Side-chain swaps in a nanobody against a bacterial polymerase nucleotidyl transferase domain-containing protein

The target was a polymerase nucleotidyl transferase domain-containing protein from bacteria.

Target sequence: MFIHEREALKDVIQALRGRLRGKIVSAHAFGSRVRGSHNEWSDFDLLVIVDGRTTALEKEVIGIIVEEEMKKGLSFAPVVKDIREFELEKRFHTPFYENIVKEGVPL

Starting nanobody (VHH), numbered sequentially along the chain: EVQLVESGGGLVQPGGSLTLSCAASGFTFSDYYMAWYRQAPGKKRELVAFIFDPGTPFYMDSVKGRFTISRDNAKNSVYLQMNSLRAEDTAVYYCAAKNFRTGRRSWGQGTLVTVSS

Structure prediction before any mutation:
Amino acid sequence: MFIHEREALKDVIQALRGRLRGKIVSAHAFGSRVRGSHNEWSDFDLLVIVDGRTTALEKEVIGIIVEEEMKKGLSFAPVVKDIREFELEKRFHTPFYENIVKEGVPL
Amino acid sequence: EVQLVESGGGLVQPGGSLTLSCAASGFTFSDYYMAWYRQAPGKKRELVAFIFDPGTPFYMDSVKGRFTISRDNAKNSVYLQMNSLRAEDTAVYYCAAKNFRTGRRSWGQGTLVTVSS
């Protein structure tokens, strides 16, 4: 993943934090773009961990990310998880959690 | 398995209108956010419009005010109303469904829109 792309992803997360005051716990980039196994049509997979996930909050997060996608000319694939869900994944060592630990990039 | 079938493409004059339709099957439609992408010859595929259920649509700047995306959950369909068409709107238009819990995206086969005199 190029330095410019990482900075763009950090800008997206800053926009989320600014607009969703205290709801964003953490964020990670992952997937083929991080591994370098992507093609030019691949999305940037983004994990966004929130506190108190509701359908409304998920839509706000995704909406902000889509706005940034259009501004930056990048393609994002957001995954929104509640902190409690992610802690269960950690406790049970799910394949998803293990992949984030192995190759996820904190934003 | 998600299946998406686009229809409604065709030849239209500049300034004309078309409605694209996308029939979806194989999933709980409300768990997905729906989008239209387009790809003109020799260009990258670009996001045109995006919609949740329920939610505010999003549009690329060049189509704002001309295109309207909508969805009908009862019919498992999403639509793109295209007005005031221009030559630069000529492209293959693709329906896409993204699962907002997994981030997985599925594509339709595409429908060609040609805007020409």
């Amino acid at each position: 993943m190029f330095i410019h792309e990482r900075e763009a992803l950090k800008d997206v997360i800053q926009a989320l934090r600014g607009r969703l005051r205290g709801k964003i716990v953490s964020a990670h980039a992952f997937g083929s773009r991080v591994r370098g196994s992507h093609n030019e049509w691949s999305d940037f997979d983004l994990l966004v961990i929130v506190d108190g996930r509701t359908t409304a909050l998920e839509k706000e997060v995704i909406g902000i990310i889509v706005e940034e996608e259009m501004k930056k000319g990048l393609s994002f694939a957001p995954v929104v998880k509640d902190i409690r869900e992610f802690e269960l994944e950690k406790r049970f060592h799910t394949p998803f959690y293990e992949n984030i630990v192995k190759e996820g990039v904190p934003l | 398995e998600v299946q998406l079938v686009e229809s409604g493409g065709g030849l239209v004059q500049p300034g004309g209108s078309l409605t694209l339709s996308c029939a979806a099957s194989g999933f709980t439609f409300s768990d997905y956010y729906m989008a239209w992408y387009r790809q003109a010859p020799g260009k990258k595929r670009e996001l045109v419009a995006f919609i949740f259920d329920p939610g505010t649509p999003f549009y690329m700047d060049s189509v704002k005010g001309r295109f309207t995306i909508s969805r009908d959950n009862a019919k498992n369909s999403v639509y793109l109303q295209m007005n005031s068409l221009r030559a630069e709107d000529t492209a293959v238009y693709y329906c896409a469904a993204k699962n907002f819990r997994t981030g997985r995206r599925s594509w339709g086969q595409g429908t060609l829109v040609t805007v020409s005199s």

Nothing here was measured experimentally; both the structures and the binding effects are computational predictions.

The affinity of the K98F/R101Y mutant was estimated to be lower than that of the running best, at this point the starting design. Both swaps replaced a positively charged side chain in the binder's CDR3 loop with an aromatic ring. Neither design could be placed on the target with confidence, so there were no reliable contacts to explain the drop.

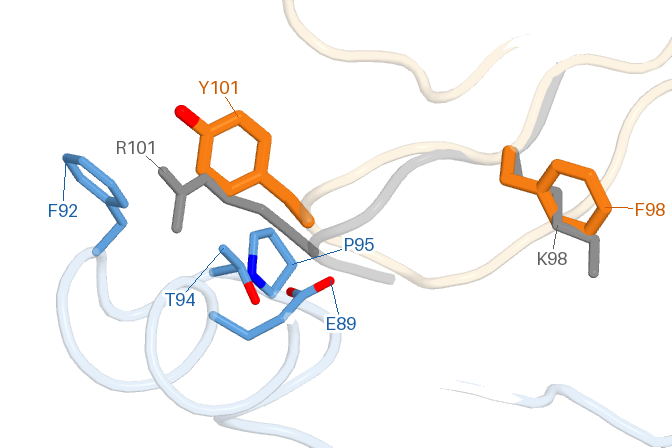
K98F/R101Y with the old binder laid onto the new pose, showing old side chains in gray, new ones in orange and target E89, F92, T94 and P95 in blue. Dashes in these pictures mark polar contacts in a single prediction; the text goes by what most predictions agree on, which may be fewer bonds.

Given G55L/F100S, the mutant was expected to fall short of the running best in binding. G55L put a branched side chain on a flexible CDR2 glycine, and F100S reduced a CDR3 ring to a small polar group. Either restricted loop movement or lost hydrophobic surface could have mattered, but the pose stayed uncertain and the swaps were not separated.

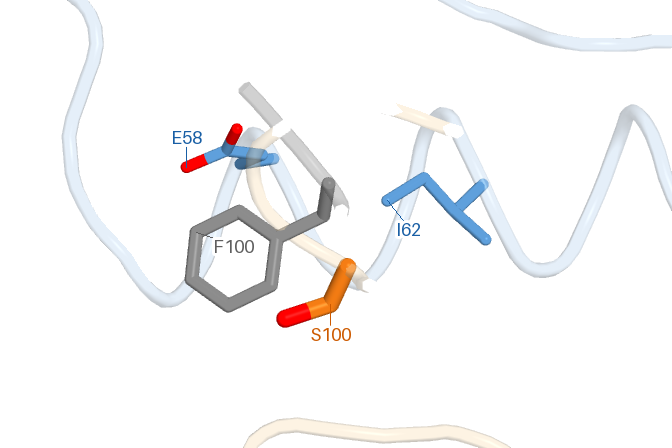
F100S with target residues E58 and I62.

Predicted binding after K98E/R101Y was worse than that of the running best. This reversed the charge at CDR3 position 98, again without a dependable pose. Since both mutants that removed the binder's K98 also carried R101Y, neither showed that losing the lysine was itself the problem.

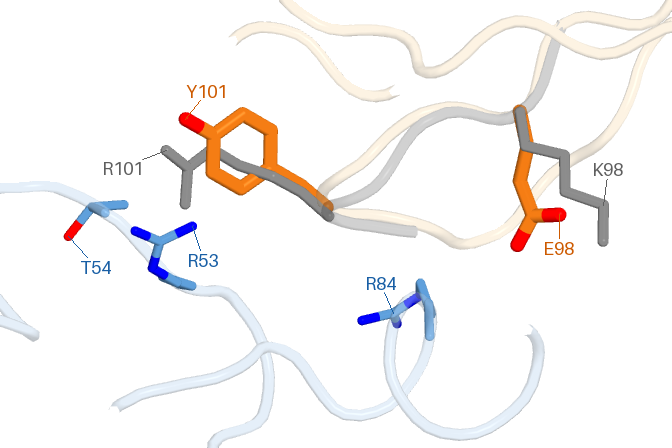
K98E/R101Y with target R53, T54 and R84, the old binder laid onto the new pose.

With R105W made, recognition of the target was predicted to deteriorate. A flexible, charged CDR3 arginine became a bulky, neutral tryptophan, which cannot form a salt bridge. The complex was too uncertain to say what either residue touched.

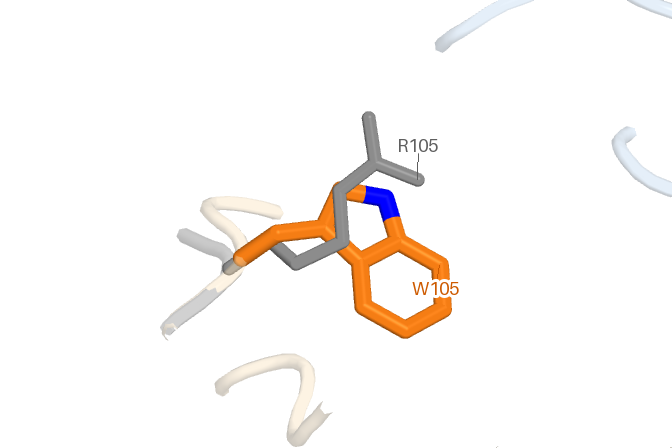
R105W with the old binder laid onto the new pose and no target residue near enough to draw.

Y33V produced looser computed binding than the running best. Valine at this CDR1 position had neither the reach of tyrosine nor its polar tip, though without a trustworthy pose the cause remained open. The starting design was still the running best.

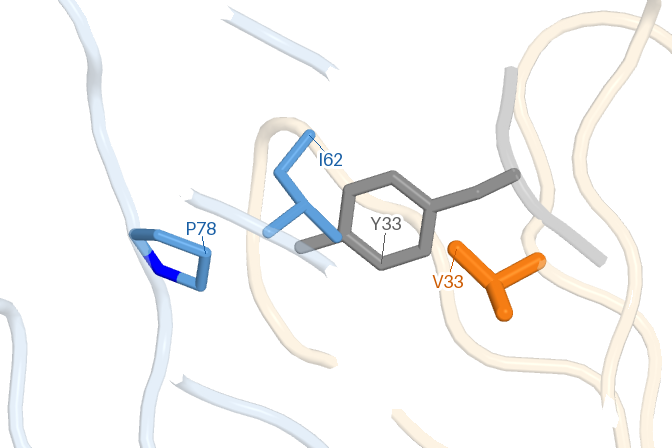
Y33V with target residues I62 and P78.

The F58L mutant's affinity was estimated to be higher than that of the running best. The nanobody now took up a credible pose, with L58 in CDR2 resting against V66 on a target helix. Leucine kept the position hydrophobic while taking less room, so it may have fitted against the helix where the rigid ring could not. That was only an inference, because the old phenylalanine had no reliable placement for comparison. F58L was carried forward.

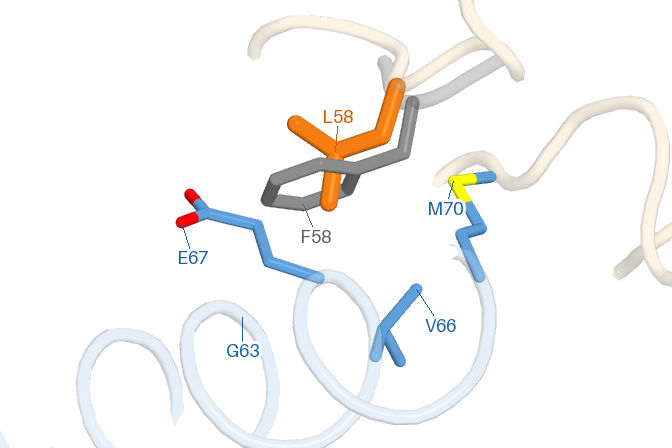
F58L with target residues G63, V66, E67 and M70.

Given R105W on this new background, the mutant was expected to fall far short of the running best. This time the role of the CDR3 arginine was visible: it formed a salt bridge with target D43 and a hydrogen bond to target S75, both in loops. Tryptophan could not balance the aspartate's charge and probably suited that polar patch poorly. The mutant no longer had a well-defined pose.

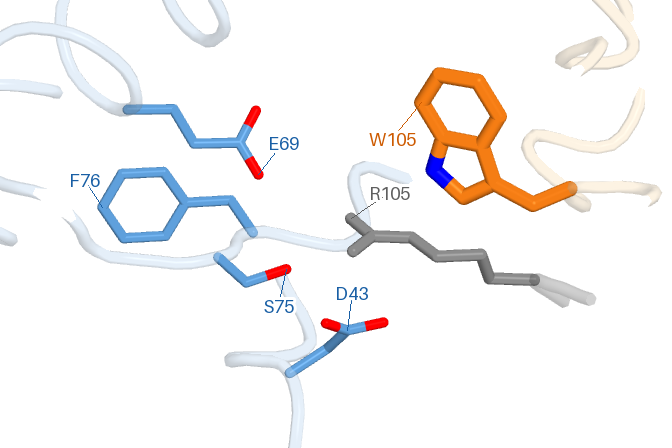
R105W with target residues D43, E69, S75 and F76.

Modelled binding after Y33F/F50E was far worse than that of the running best. The binder's Y33 had lain against target I62, and F50 in CDR2 against target V66, but the mutant could not be placed reliably. Putting a carboxylate beside a valine is usually costly, since the charge loses water and gains no partner. That made F50E a plausible cause, although the hydroxyl at position 33 disappeared at the same time.

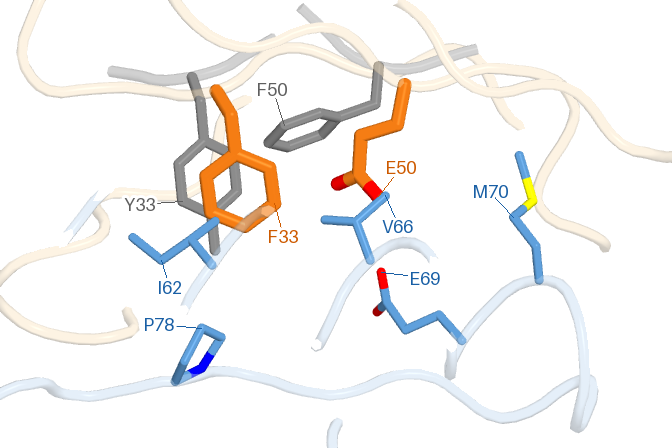
Y33F/F50E with target residues I62, V66, E69, M70 and P78.

With G103N/R105V made in CDR3, recognition was predicted to deteriorate sharply. The binder's G103 had only grazed the target strand at A77, P78 and V79, where an asparagine might have been crowded. Valine could reproduce neither the salt bridge from R105 to target D43 nor its hydrogen bond to S75. No convincing pose remained, and the loss could not be divided between the swaps.

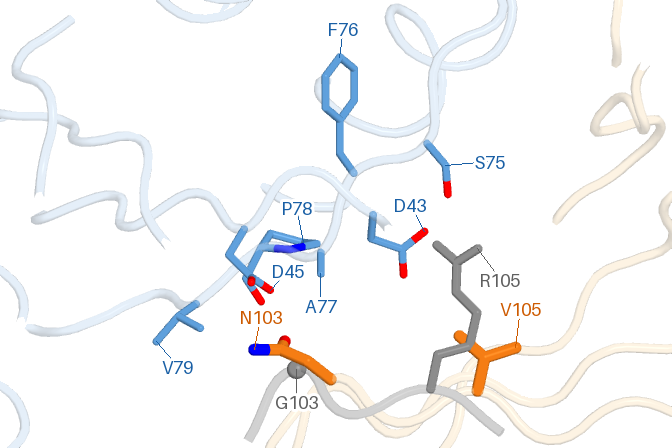
G103N/R105V with target residues D43, D45 and S75 through V79.

F52Q/R105L gave looser predicted binding than the running best. In CDR2, F52 had covered K59, I62 and G63 on the target helix, whereas glutamine only brushed them. L105 stayed just within reach of target D43 and S75 without arginine's polar bonds, and the hydrogen bond from binder Y37 to target E69 also went. Contact had thinned at both the helix and the loops.

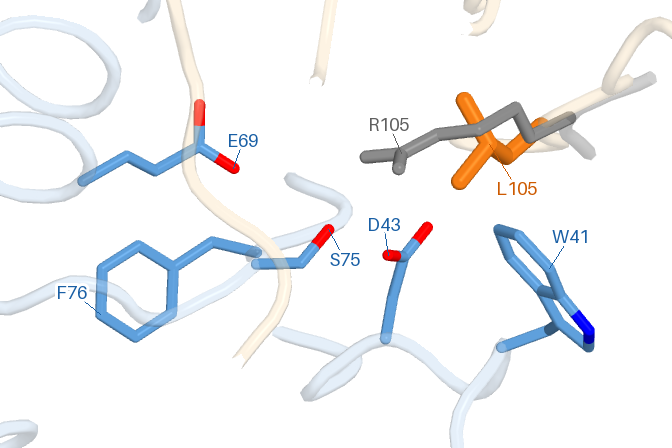
R105L with target residues W41, D43, E69, S75 and F76.

The F50I mutant's affinity was estimated to be much lower than that of the running best. The CDR2 phenylalanine had packed against target V66, and with isoleucine the pose became uncertain. Hydrophobicity alone was apparently not enough here. A need for the ring's reach and flat shape would fit both this result and the earlier mutant containing F50E.

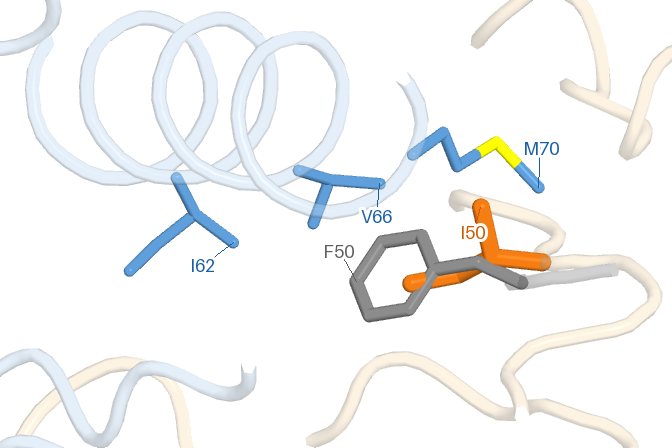
F50I with target residues I62, V66 and M70.

Given R105L alone, the mutant was expected to bind less well than the running best. Leucine offered no substitute for the bonds to target D43 and S75, and the binder's placement became unreliable. Tryptophan, valine and leucine had now all appeared at position 105 in poorer designs, suggesting that this site favored a long, positive hydrogen-bond donor.

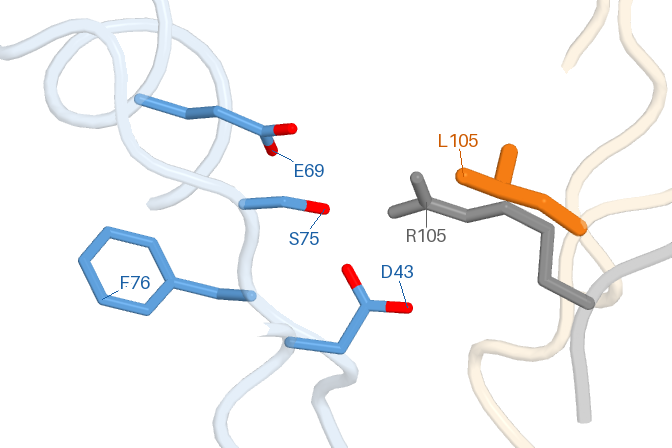
R105L with target residues D43, E69, S75 and F76.

Computed binding after F52Q alone was about on par with that of the running best. The glutamine still packed against target K59 and I62, and although it gave up the ring's contact with G63, it added a hydrogen bond to the K59 backbone. The polar bond may have offset the lost packing. This also pointed to R105L as the main liability in F52Q/R105L. The running best kept F52.

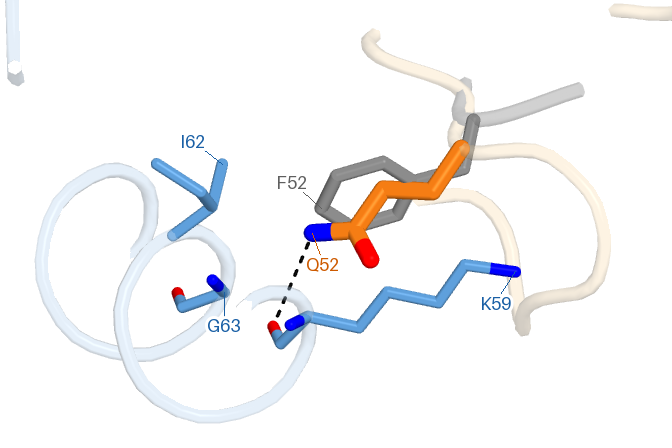
F52Q with target residues K59, I62 and G63.

With P54D made, recognition of the target was predicted to improve. The CDR2 proline had engaged target K59 through a backbone hydrogen bond, whereas aspartate formed a salt bridge with it. The binder's neighboring D53 also gained a salt bridge to K59, and framework M60 settled against target M70, while F52 lost its packing with target G63. Matching the lysine with negative charge was the likeliest benefit, perhaps helped by a loop freed from proline's constraint. P54D joined F58L in the running best.

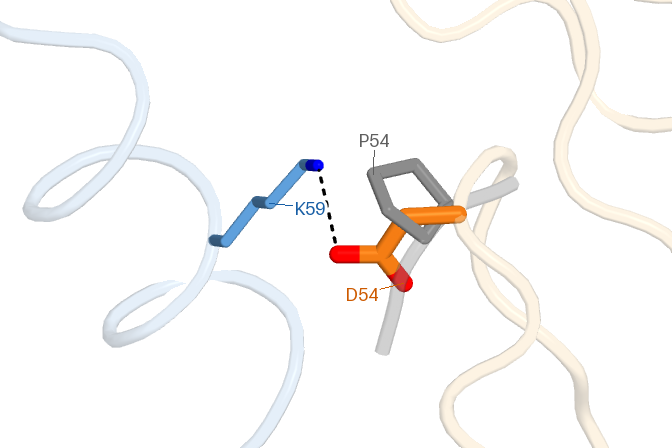
P54D with target residue K59.

Y33F produced looser modelled binding than the running best. The CDR1 ring still lay against target I62 and now reached K59 too, but binder M60 lost its contact with target M70. The local contacts did not explain the drop well. As only a hydroxyl had been removed, one possibility was that position 33 preferred a polar tip.

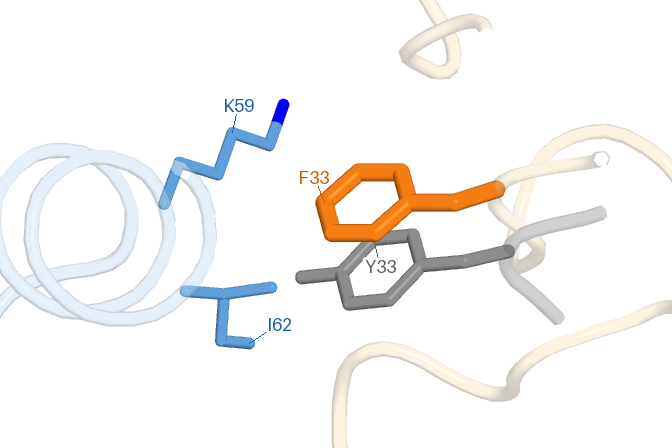
Y33F with target residues K59 and I62.

The Y33K/K98R mutant's affinity was estimated to be higher than that of the running best. K33 in CDR1 made only glancing contact with target I62, where tyrosine had packed. R98 in CDR3 did what the lysine had done, forming a salt bridge with target E69 and a hydrogen bond to the backbone of target F76.

Most of the change was elsewhere. Binder T56 gained a hydrogen bond and packing with target K59, and binder F100 came against target I62, while the links from binder Y37 to E69 and from binder D53 to K59 were lost. The loops appeared to have resettled around the helix, though this mutant alone could not say which swap was responsible. Both were carried forward.

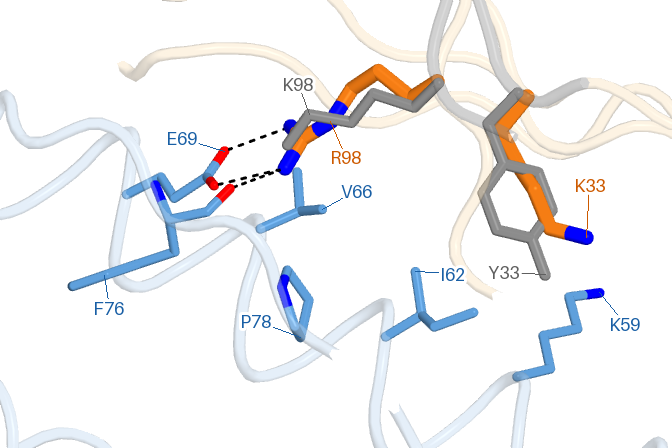
Y33K/K98R with target residues K59, I62, V66, E69, F76 and P78.

Given K33Y, which restored the tyrosine while keeping R98, the mutant was expected to fall far short of the running best. The ring packed against target I62 again and binder D53 regained its salt bridge with target K59, but T56 lost its hold on K59 and F100 came away from I62. This isolated K33 as important, at least alongside R98. A slender side chain with a polar end may have let neighboring loops approach the helix, a combination that tyrosine, phenylalanine and valine all lacked. More contact at one position had not meant a better interface overall.

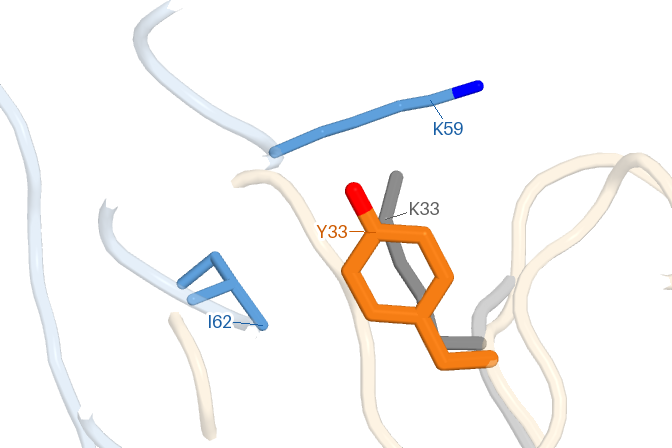
K33Y with target residues K59 and I62.

Predicted binding after F100P was roughly level with that of the running best. The CDR3 ring had packed against target I62 and P78, while proline made no lasting contact, and binder R105 lost its hydrogen bond to the target F76 backbone. In return, the binder's K33 packed against I62, its Y37 hydrogen-bonded to E69, and its R104 formed a salt bridge with target D45. These gains plausibly made up for the missing ring. F100 was retained.

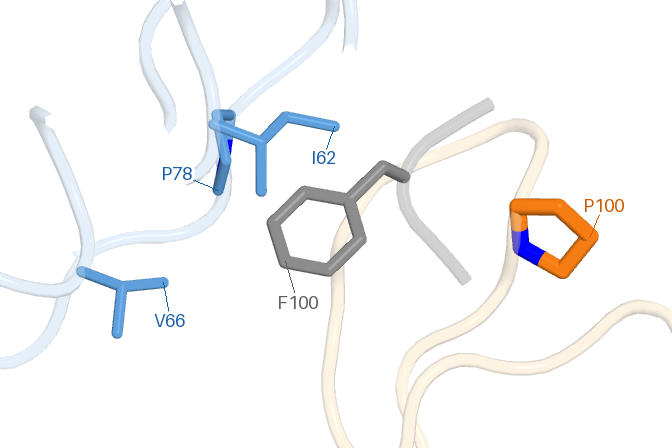
F100P with target residues I62, V66 and P78.

With T56Q made, recognition was predicted to continue essentially unaltered. Both threonine and glutamine at this CDR2 position hydrogen-bonded to target K59 and packed against it, so the longer amide seemed to do the same job as the short hydroxyl side chain. The swap was not kept.

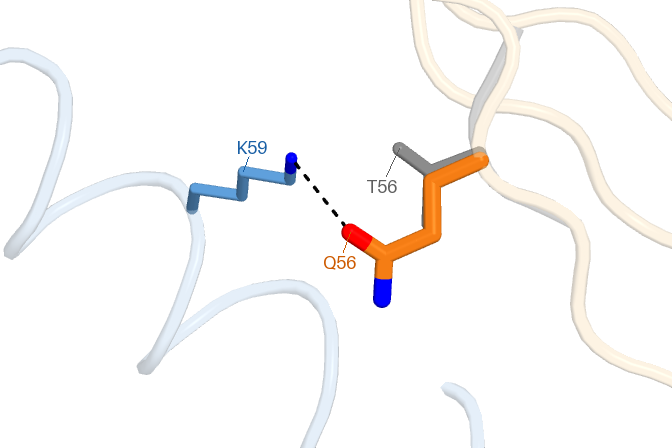
T56Q with target residue K59.

The best design overall was Y33K/P54D/F58L/K98R. It was predicted to bind far better than the start, with moderate confidence in its modelled interface.

Final sequence: EVQLVESGGGLVQPGGSLTLSCAASGFTFSDYKMAWYRQAPGKKRELVAFIFDDGTPLYMDSVKGRFTISRDNAKNSVYLQMNSLRAEDTAVYYCAARNFRTGRRSWGQGTLVTVSS

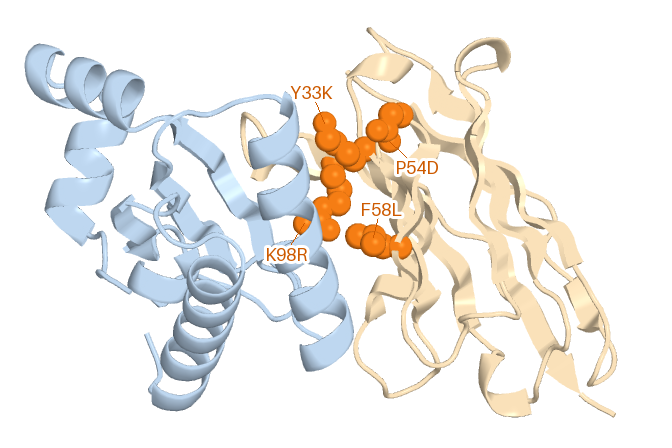
The whole final complex, with the target in pale blue, the binder in pale orange and the Y33K/P54D/F58L/K98R side chains as orange spheres.

For this target, the predictions favored well-fitted hydrophobic side chains along the helix running from K59 to M70. Binder F50 covered target I62 and V66, and L58 covered V66 and E67, with an aromatic ring preferred at 50 and leucine preferred over phenylalanine at 58. The framework added L47 against target E69 and M70, M60 against M70, and Q39 against W41, although those positions were never varied.

Around that core, the predictions favored complementary charges: aspartate at binder position 54 for target K59, arginine at 105 for target D43, S75 and the F76 backbone, and a positive residue at 98 for target E69, where arginine was never shown to beat lysine on its own. At position 33, lysine did best in the company of R98 despite hardly touching the target. There was more latitude at 52 and 56, which accepted glutamine, and at 100, which accepted proline, each in the background where it was tried. The choices to avoid, by these predictions, were a hydrophobic replacement for R105, loss of the ring at 50, phenylalanine at 58, and an aromatic residue or valine at 33.